# Side-chain swaps in a nanobody against a GNAT family N-acetyltransferase

The target is a GNAT family N-acetyltransferase from Ruoffia: MLINLVDKDPDVIKAVADLWLTVNLEVHDFVDPAYWTSHYDDVLSAFHEANMVLYQEDNRLLGFVGMTGDYIAGIFIEKESRHRGIGSQLLTYLKSQHKSLTLSVYSRNSQAIQFYKRHGFQFIEECLDEETQEREWLMTWTTT

The starting nanobody, numbered sequentially rather than by an antibody scheme: EVQLVESGGGLVQAGGSLRLSCVASGITSSNRLMAWYRQPPGNERDWVATIYRSYTNYADSVKGRFTVSRDNAKNTLYLQMNSLEPEDTATYYCWDFKRAIWGQGTLVTVSS

Here is the predicted structure of the unmutated complex.
Amino acid sequence: MLINLVDKDPDVIKAVADLWLTVNLEVHDFVDPAYWTSHYDDVLSAFHEANMVLYQEDNRLLGFVGMTGDYIAGIFIEKESRHRGIGSQLLTYLKSQHKSLTLSVYSRNSQAIQFYKRHGFQFIEECLDEETQEREWLMTWTTT
Amino acid sequence: EVQLVESGGGLVQAGGSLRLSCVASGITSSNRLMAWYRQPPGNERDWVATIYRSYTNYADSVKGRFTVSRDNAKNTLYLQMNSLEPEDTATYYCWDFKRAIWGQGTLVTVSS
Repeated sequence: MLINLVDKDPDVIKAVADLWLTVNLEVHDFVDPAYWTSHYDDVLSAFHEANMVLYQEDNRLLGFVGMTGDYIAGIFIEKESRHRGIGSQLLTYLKSQHKSLTLSVYSRNSQAIQFYKRHGFQFIEECLDEETQEREWLMTWTTT
Repeated sequence: EVQLVESGGGLVQAGGSLRLSCVASGITSSNRLMAWYRQPPGNERDWVATIYRSYTNYADSVKGRFTVSRDNAKNTLYLQMNSLEPEDTATYYCWDFKRAIWGQGTLVTVSS
């Protein structure tokens, strides 16, 4: 079930940060693992300020999206819960709330790129993420 | 160590303009995901604008009046505020999402 996180309970924020770390270590394994682990505390602090939508079942966090305005800072789904349409449900919800959405995705993450294309996102530009030295695509979706 | 320093605040009459600056020091990369927030007296911090690469977006309350921009050569984020209203009175902060840091803030007071 989708939850707009309004009250920033520290236990919930920790669960979000832990999921962020786990997914990045797995999905972005072409980036030095030390990059992700060294940024954990910064990310934990940043999630206190981010707008987040959670997907939970039985008080378990299965996925989330972090937002600033209509920029998607990331969509993260627990590994064992993938292929259940959770990412699509999060995006469908966001599309109902926004006239446009923008995100960045590493160009080496082919699965995420295909997922966003299937959801109507279009390529805008490629740029270098200077901290990881990986190329990213900026992609956007706009309501018709 | 990354530090953010806001400046350009002050007292202005309604209908006036101000340009805020946020200078970033200690940064090893440019084109970072950055935002402006504001905290009205006695209230919580509110999002104002976000910038990343070619992406910009604004809170509804400031659309058409405020413009966020950046000068990567100077590591400086700007907020151009036009048609200021008394409800724009607040301390304005810049925010770096990756480092999760705030600047010290700059006070903007809009008199009627």

However plausible they seem, all structures and binding effects here are computed, not measured.

1. Which way does binding move if the binder takes Ser30 to Tyr and Asn57 to His? It is predicted to deteriorate. In CDR1, Tyr30 loses serine's backbone hydrogen bond to target Glu130. In CDR2, His57 still hydrogen-bonds to target Asp70 and adds packing there and on Gly69, but binder Tyr55 loses its own bond to Asp70.

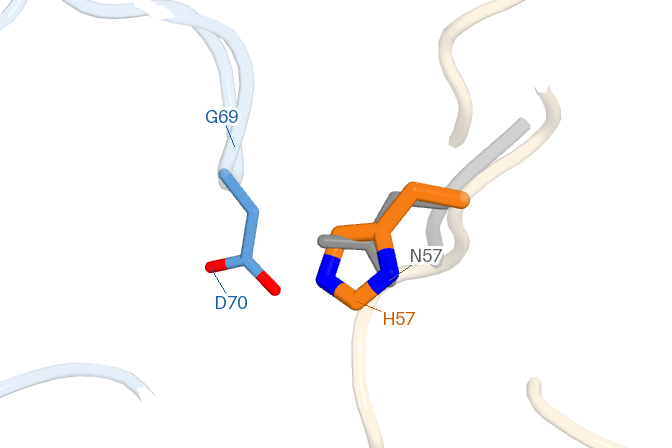
Asn57 to His beside target Gly69 and Asp70, with the old side chain gray, the new one orange and the target's residues blue. The close-ups each come from a single predicted structure, whose polar contacts are dashed; the discussion ignores those that don't recur across predictions.

2. Should we worry about Leu33 to His with Tyr55 to Val? Yes, binding is predicted to worsen. His33, in CDR1, rests on target Tyr71 as leucine did. Val55 touches target Thr102 and Leu138 but gives up tyrosine's packing on Tyr71 and hydrogen bonds to Asp70 and the Tyr71 backbone. Valine is probably too short for that job.

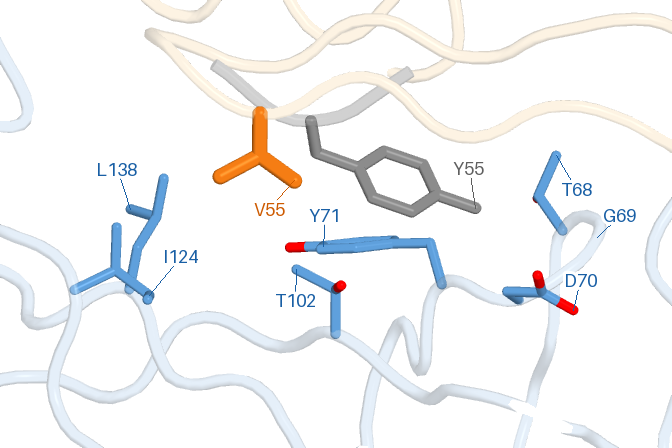
Tyr55 to Val, with target Asp70, Tyr71, Thr102 and Leu138.

3. Does the variant with Thr50 to Ser and Trp95 to Tyr improve on the current lead? No, it is a predicted step backward. Ser50, in CDR2, loses threonine's hydrogen bond to target Thr68. In CDR3, tryptophan lay against the target helix at Ala46 and Glu49, whereas the smaller Tyr95 only grazes Ala46.

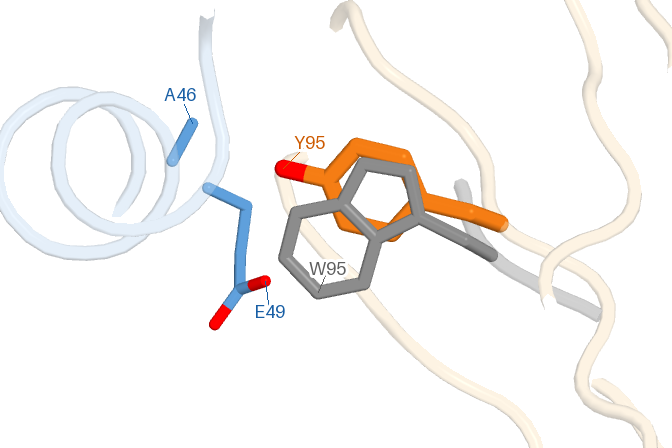
Trp95 to Tyr, with target Ala46 and Glu49.

4. If we swap Leu33 to His and Ala100 to Phe, do we lose affinity? No, we are predicted to gain it, and this variant becomes the current lead. His33 stays on target Tyr71. In CDR3, alanine touched target Asp42, Ser45 and Ala46, while Phe100 reaches Tyr35, His39 and Val43. The ring plausibly buries more of this helical surface, though neither swap is tested alone.

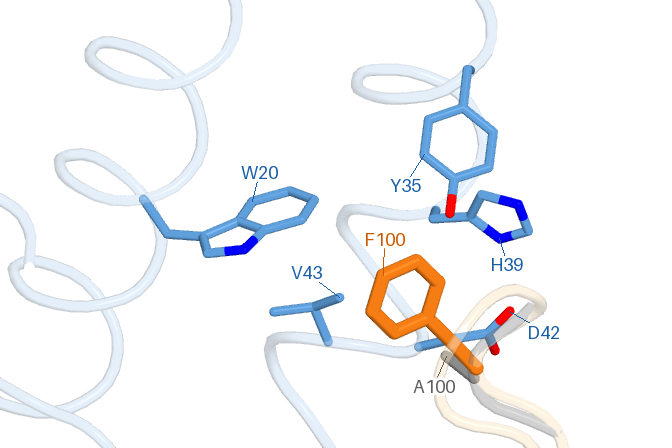
Ala100 to Phe, with the old binder laid onto the new pose near target Trp20, Tyr35, His39, Asp42 and Val43.

5. Would Ser29 to Thr with Tyr55 to Val hurt binding? Yes, it is predicted to hurt badly. Thr29, in CDR1, loses serine's contact with target Glu130. Val55 touches only target Leu138, abandoning Asp70, Tyr71 and Thr102, and binder Asn57 loses its bond to Asp70. Both variants carrying Val55 thus disrupt the hydrogen bonding around that aspartate.

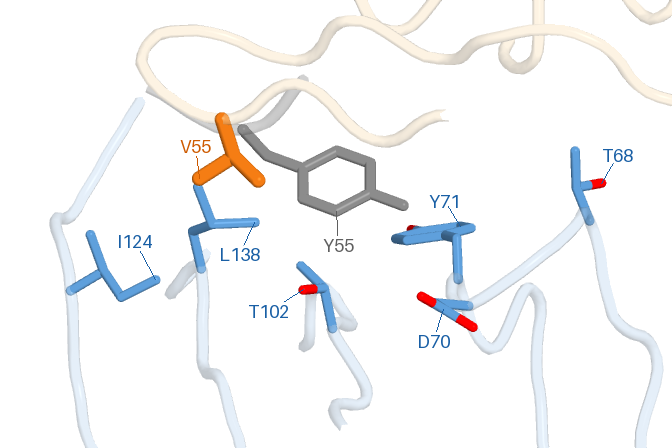
Tyr55 to Val, with target Asp70, Tyr71, Thr102 and Leu138.

6. In which direction do Ser29 to Thr and Thr56 to Lys push binding? Downward, the prediction says. Thr29 again lets go of target Glu130, while position 56 in CDR2 makes no lasting contact with either side chain. Binder Phe97 also slips off target Tyr71. Threonine's extra methyl may suit this part of CDR1 poorly.

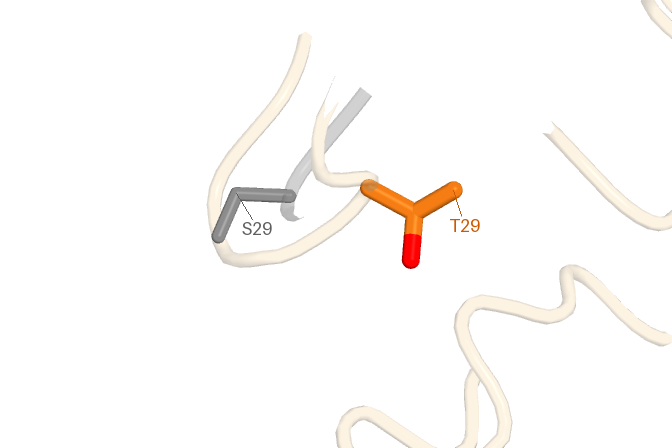
Ser29 to Thr, with the old binder laid onto the new pose and no target residue close enough to draw.

7. Is there cause for concern in Tyr52 to Val with Thr56 to Lys? No, they are predicted to enhance binding, and both join the current lead. In CDR2, tyrosine packed on target Cys127 and Leu138 and hydrogen-bonded to Glu136; Val52 sits against Tyr71 instead. Lys56 makes no steady contact. Binder Ser30, Tyr37 and Thr50 gain hydrogen bonds to target Glu130, Asn51 and the Thr68 backbone, respectively, although binder Tyr55 loses its bond to Asp70. A smaller residue at 52 may let the surrounding surface settle better.

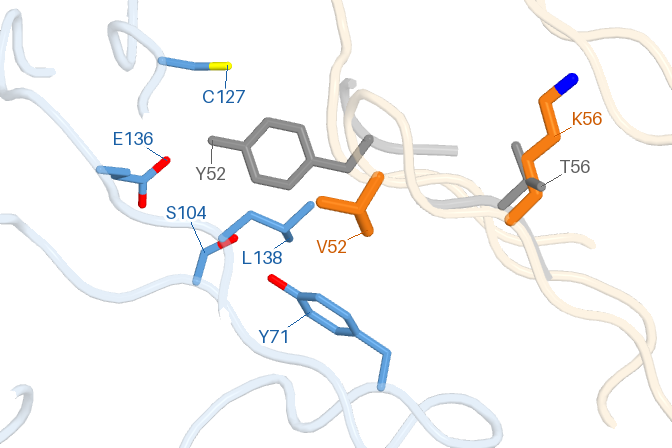
Tyr52 to Val and Thr56 to Lys, with target Tyr71, Cys127, Glu136 and Leu138.

8. Are Val52 to Ile and Lys56 to Ile an advance on the current lead? No, they are a computed setback. Ile52 still touches target Tyr71, and Ile56 stays clear of the target. Yet the new bonds from binder Tyr37 and Thr50 vanish, and binder Tyr55 leaves Tyr71. Even one extra carbon at 52 may disturb the fit.

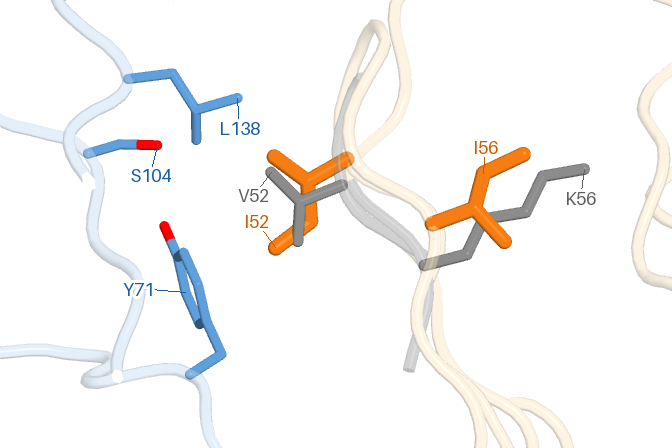
Val52 to Ile and Lys56 to Ile, with target Tyr71, Ser104 and Leu138.

9. Do Ser54 to Arg and Phe97 to Pro cost affinity? Yes, predicted affinity falls. In CDR2, Arg54 trades serine's backbone and side-chain hydrogen bonds to target Glu125 for a salt bridge. In CDR3, Pro97 keeps target Tyr71 but loses Thr68, and may also constrain the loop. The new charge pair does not rescue this variant.

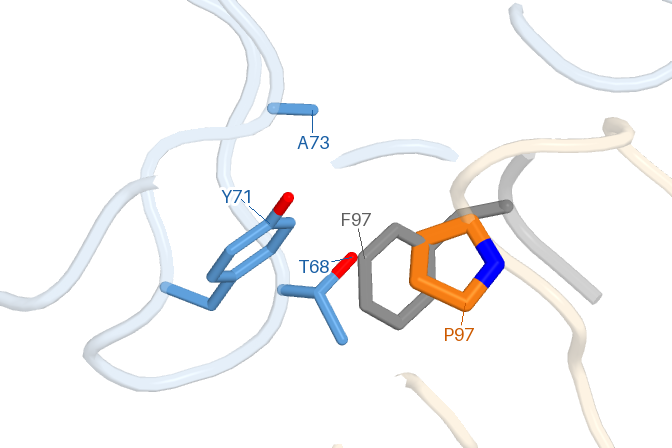
Phe97 to Pro, with target Thr68, Tyr71 and Ala73.

10. Would Arg53 to Asn with Asn57 to Leu loosen the binder's hold? Yes, the modelled hold weakens. In CDR2, Asn53 keeps target Cys127 and hydrogen-bonds to Glu125, but forfeits arginine's salt bridge with Glu136 and bond to the Leu128 backbone. Leu57 lies against target Asp70 and Tyr71, with no polar group to replace asparagine's bond to Asp70.

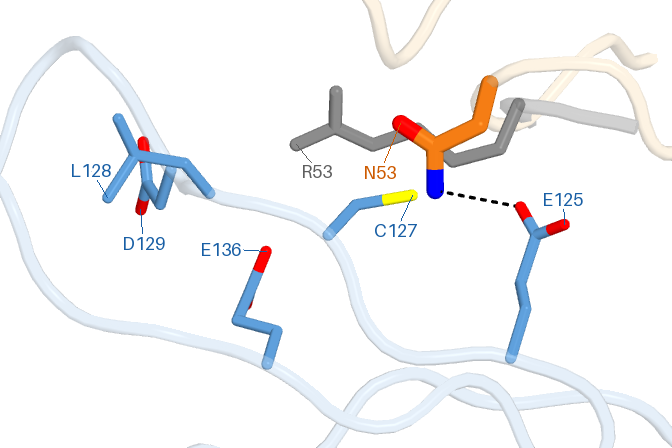
Arg53 to Asn, with target Glu125, Cys127, Leu128 and Glu136.

11. How does binding respond to Val52 to Arg with Ser54 to Asp? It is predicted to deteriorate sharply. Arg52 leaves target Tyr71 for Glu125, Cys127, Glu136 and Leu138, forming a salt bridge with Glu125. Asp54 keeps a backbone bond to that glutamate but brings a like charge close to it. The pose shifts, and repulsion and extra bulk may both contribute.

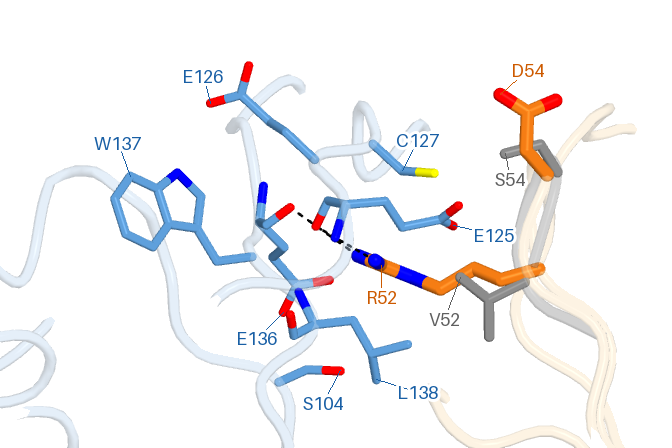
Val52 to Arg and Ser54 to Asp, with the old binder laid onto the new pose near target Glu125, Cys127, Glu136 and Leu138.

12. Should Arg99 to Ser with Phe100 to Asn worry us? Yes, predicted binding is far worse. In CDR3, Ser99 loses arginine's salt bridge with target Glu131 and packing on His39, merely brushing Asp42. In the current lead, Phe100 nestles among target Trp20, Asp42, Val43 and Phe47; Asn100 moves to Ser45 and Ala46. The pose shifts, probably because two anchors go at once.

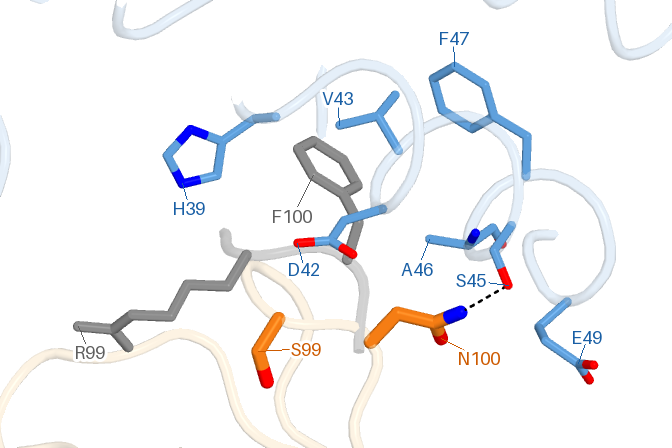
Arg99 to Ser and Phe100 to Asn, with target His39, Asp42, Val43, Ser45, Ala46 and Phe47.

13. Does Ser30 to Gly with Phe100 to Gln beat the current lead? No, it is a large predicted step backward. Gly30 loses the backbone bond to target Glu130. Gln100 touches target Asp42 and Ala46 but misses Trp20, Val43 and Phe47. Like asparagine, it seems a poor substitute for a ring on that hydrophobic patch.

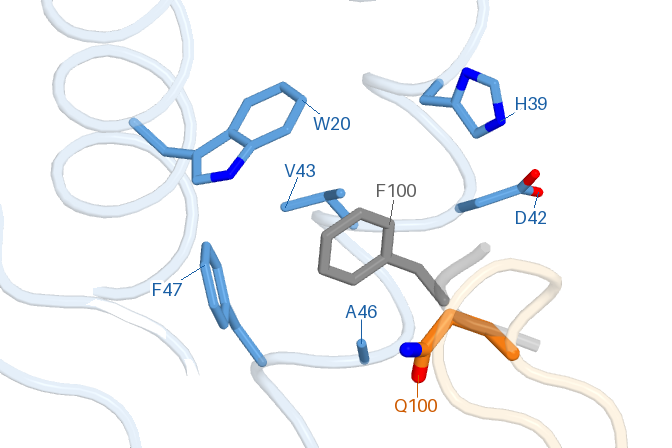
Phe100 to Gln, with target Trp20, Asp42, Val43, Ala46 and Phe47.

14. If we make Ser30 to Val and Phe97 to Gln, do we give up affinity? Yes, computed affinity drops. Val30 only skims target Glu130, without the backbone bond. Gln97 preserves the packing on target Thr68 and Tyr71 and adds a hydrogen bond to Thr68, so its own contacts do not explain the decline. Elsewhere, binder Arg45 loses its salt bridge with target Glu49.

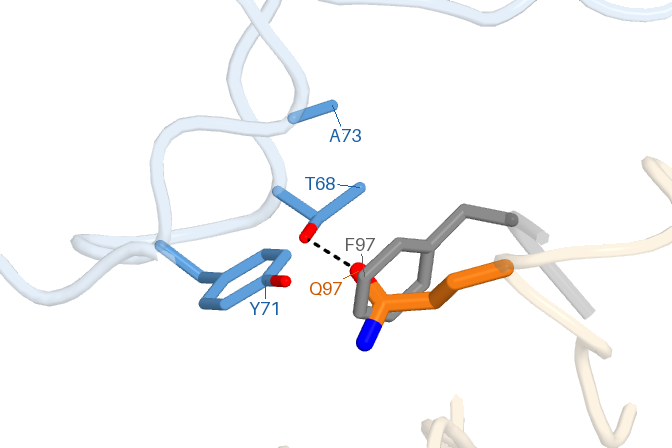
Phe97 to Gln, with target Thr68, Tyr71 and Ala73.

15. Would Val52 to Trp with Arg53 to Phe harm binding? Yes, it is expected to. Trp52 leaves target Tyr71 to spread over Ser104, Glu125, Cys127 and Leu138. Phe53 packs on target Glu125 and Cys127 but cannot supply arginine's bonds to Glu136 and Leu128. Added aromatic surface appears a poor trade for charge pairing on these acidic strands.

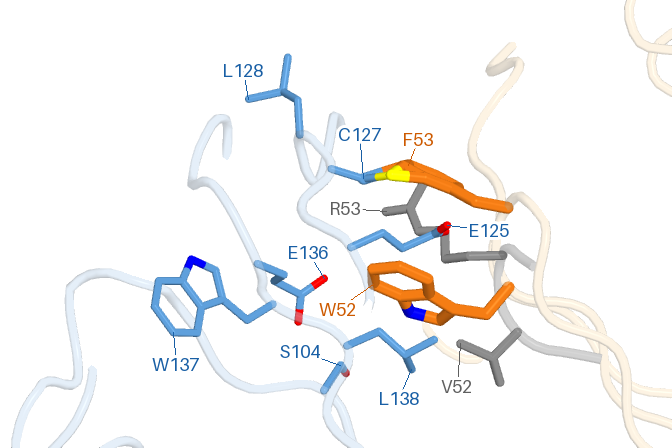
Val52 to Trp and Arg53 to Phe, with target Ser104, Glu125, Cys127, Leu128, Glu136 and Leu138.

16. Which way does binding go with Ser29 to Ile and Ser54 to Asp? It declines in the prediction. Ser29 touches target Glu130 and hydrogen-bonds to Glu131 in the current lead; Ile29 does neither. Asp54 loses its hold on target Glu125, as might be expected of two negative charges.

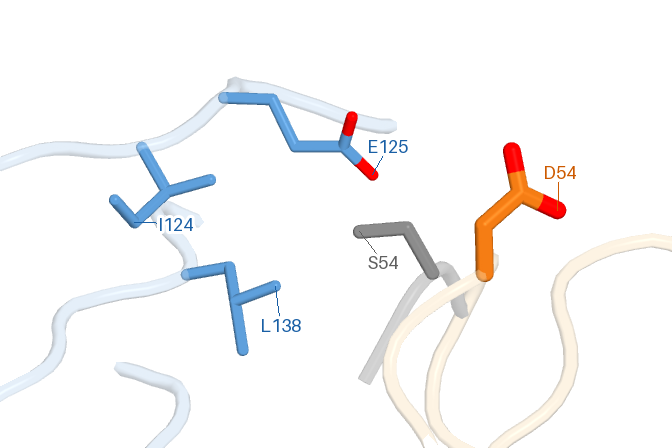
Ser54 to Asp, with target Ile124, Glu125 and Leu138.

17. Need we be wary of Ser29 to Thr with Ala35 to Leu? Yes, binding is predicted to worsen greatly. Thr29 loses target Glu130 and Glu131, and binder Ser30 and Tyr37 lose their bonds to Glu130 and Asn51. Leu35, at the end of CDR1, only grazes target Thr68, as alanine did. Its bulk might disturb the binder itself, but the contacts leave the size of the drop unexplained.

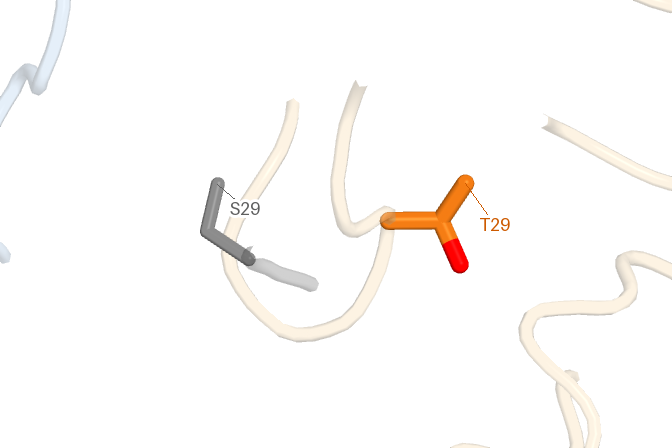
Ser29 to Thr, with the old binder laid onto the new pose and no target residue near enough to show.

The best design is variant 7, carrying Leu33 to His, Tyr52 to Val, Thr56 to Lys and Ala100 to Phe. It is predicted to bind far better than the start, with moderate confidence in its modelled interface.

Its sequence is: EVQLVESGGGLVQAGGSLRLSCVASGITSSNRHMAWYRQPPGNERDWVATIVRSYKNYADSVKGRFTVSRDNAKNTLYLQMNSLEPEDTATYYCWDFKRFIWGQGTLVTVSS

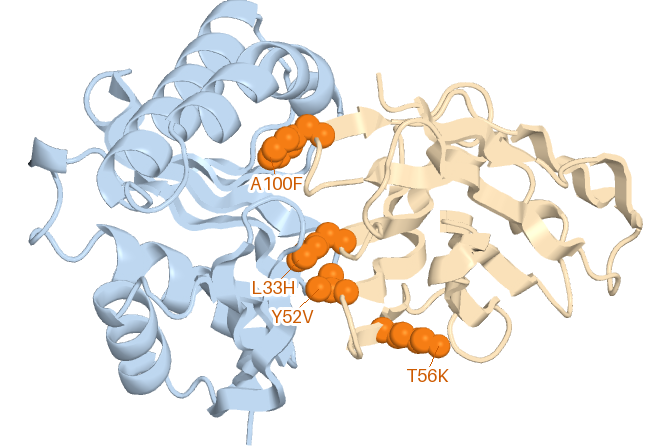
The final complex, with the target pale blue, the binder pale orange and side chains that differ from the start as orange spheres.

Because the swaps come in pairs, preferences at single positions remain inferences. Against the target's helices, the predictions favor large aromatics: binder Phe100 on Trp20, Val43 and Phe47, and binder Trp95 on Ala46. Around target Thr68, Asp70 and Tyr71, they favor a compact Val52, the rings of Tyr55 and Phe97, and hydrogen bonds from Thr50 and Asn57. Binder framework residues Tyr37, Arg45, Trp47 and Trp102 extend this surface.

For the target's acidic stretch from Glu125 to Glu136, the predictions favor positive charges at binder Arg53 and Arg99, supported by Arg32 and Lys98, and small, hydrogen-bonding serines at 29, 30 and 54. They disfavor replacing those serines, especially with an acid facing target Glu125, and they disfavor enlarging binder Val52, shortening Tyr55 or putting a polar amide in place of Phe100.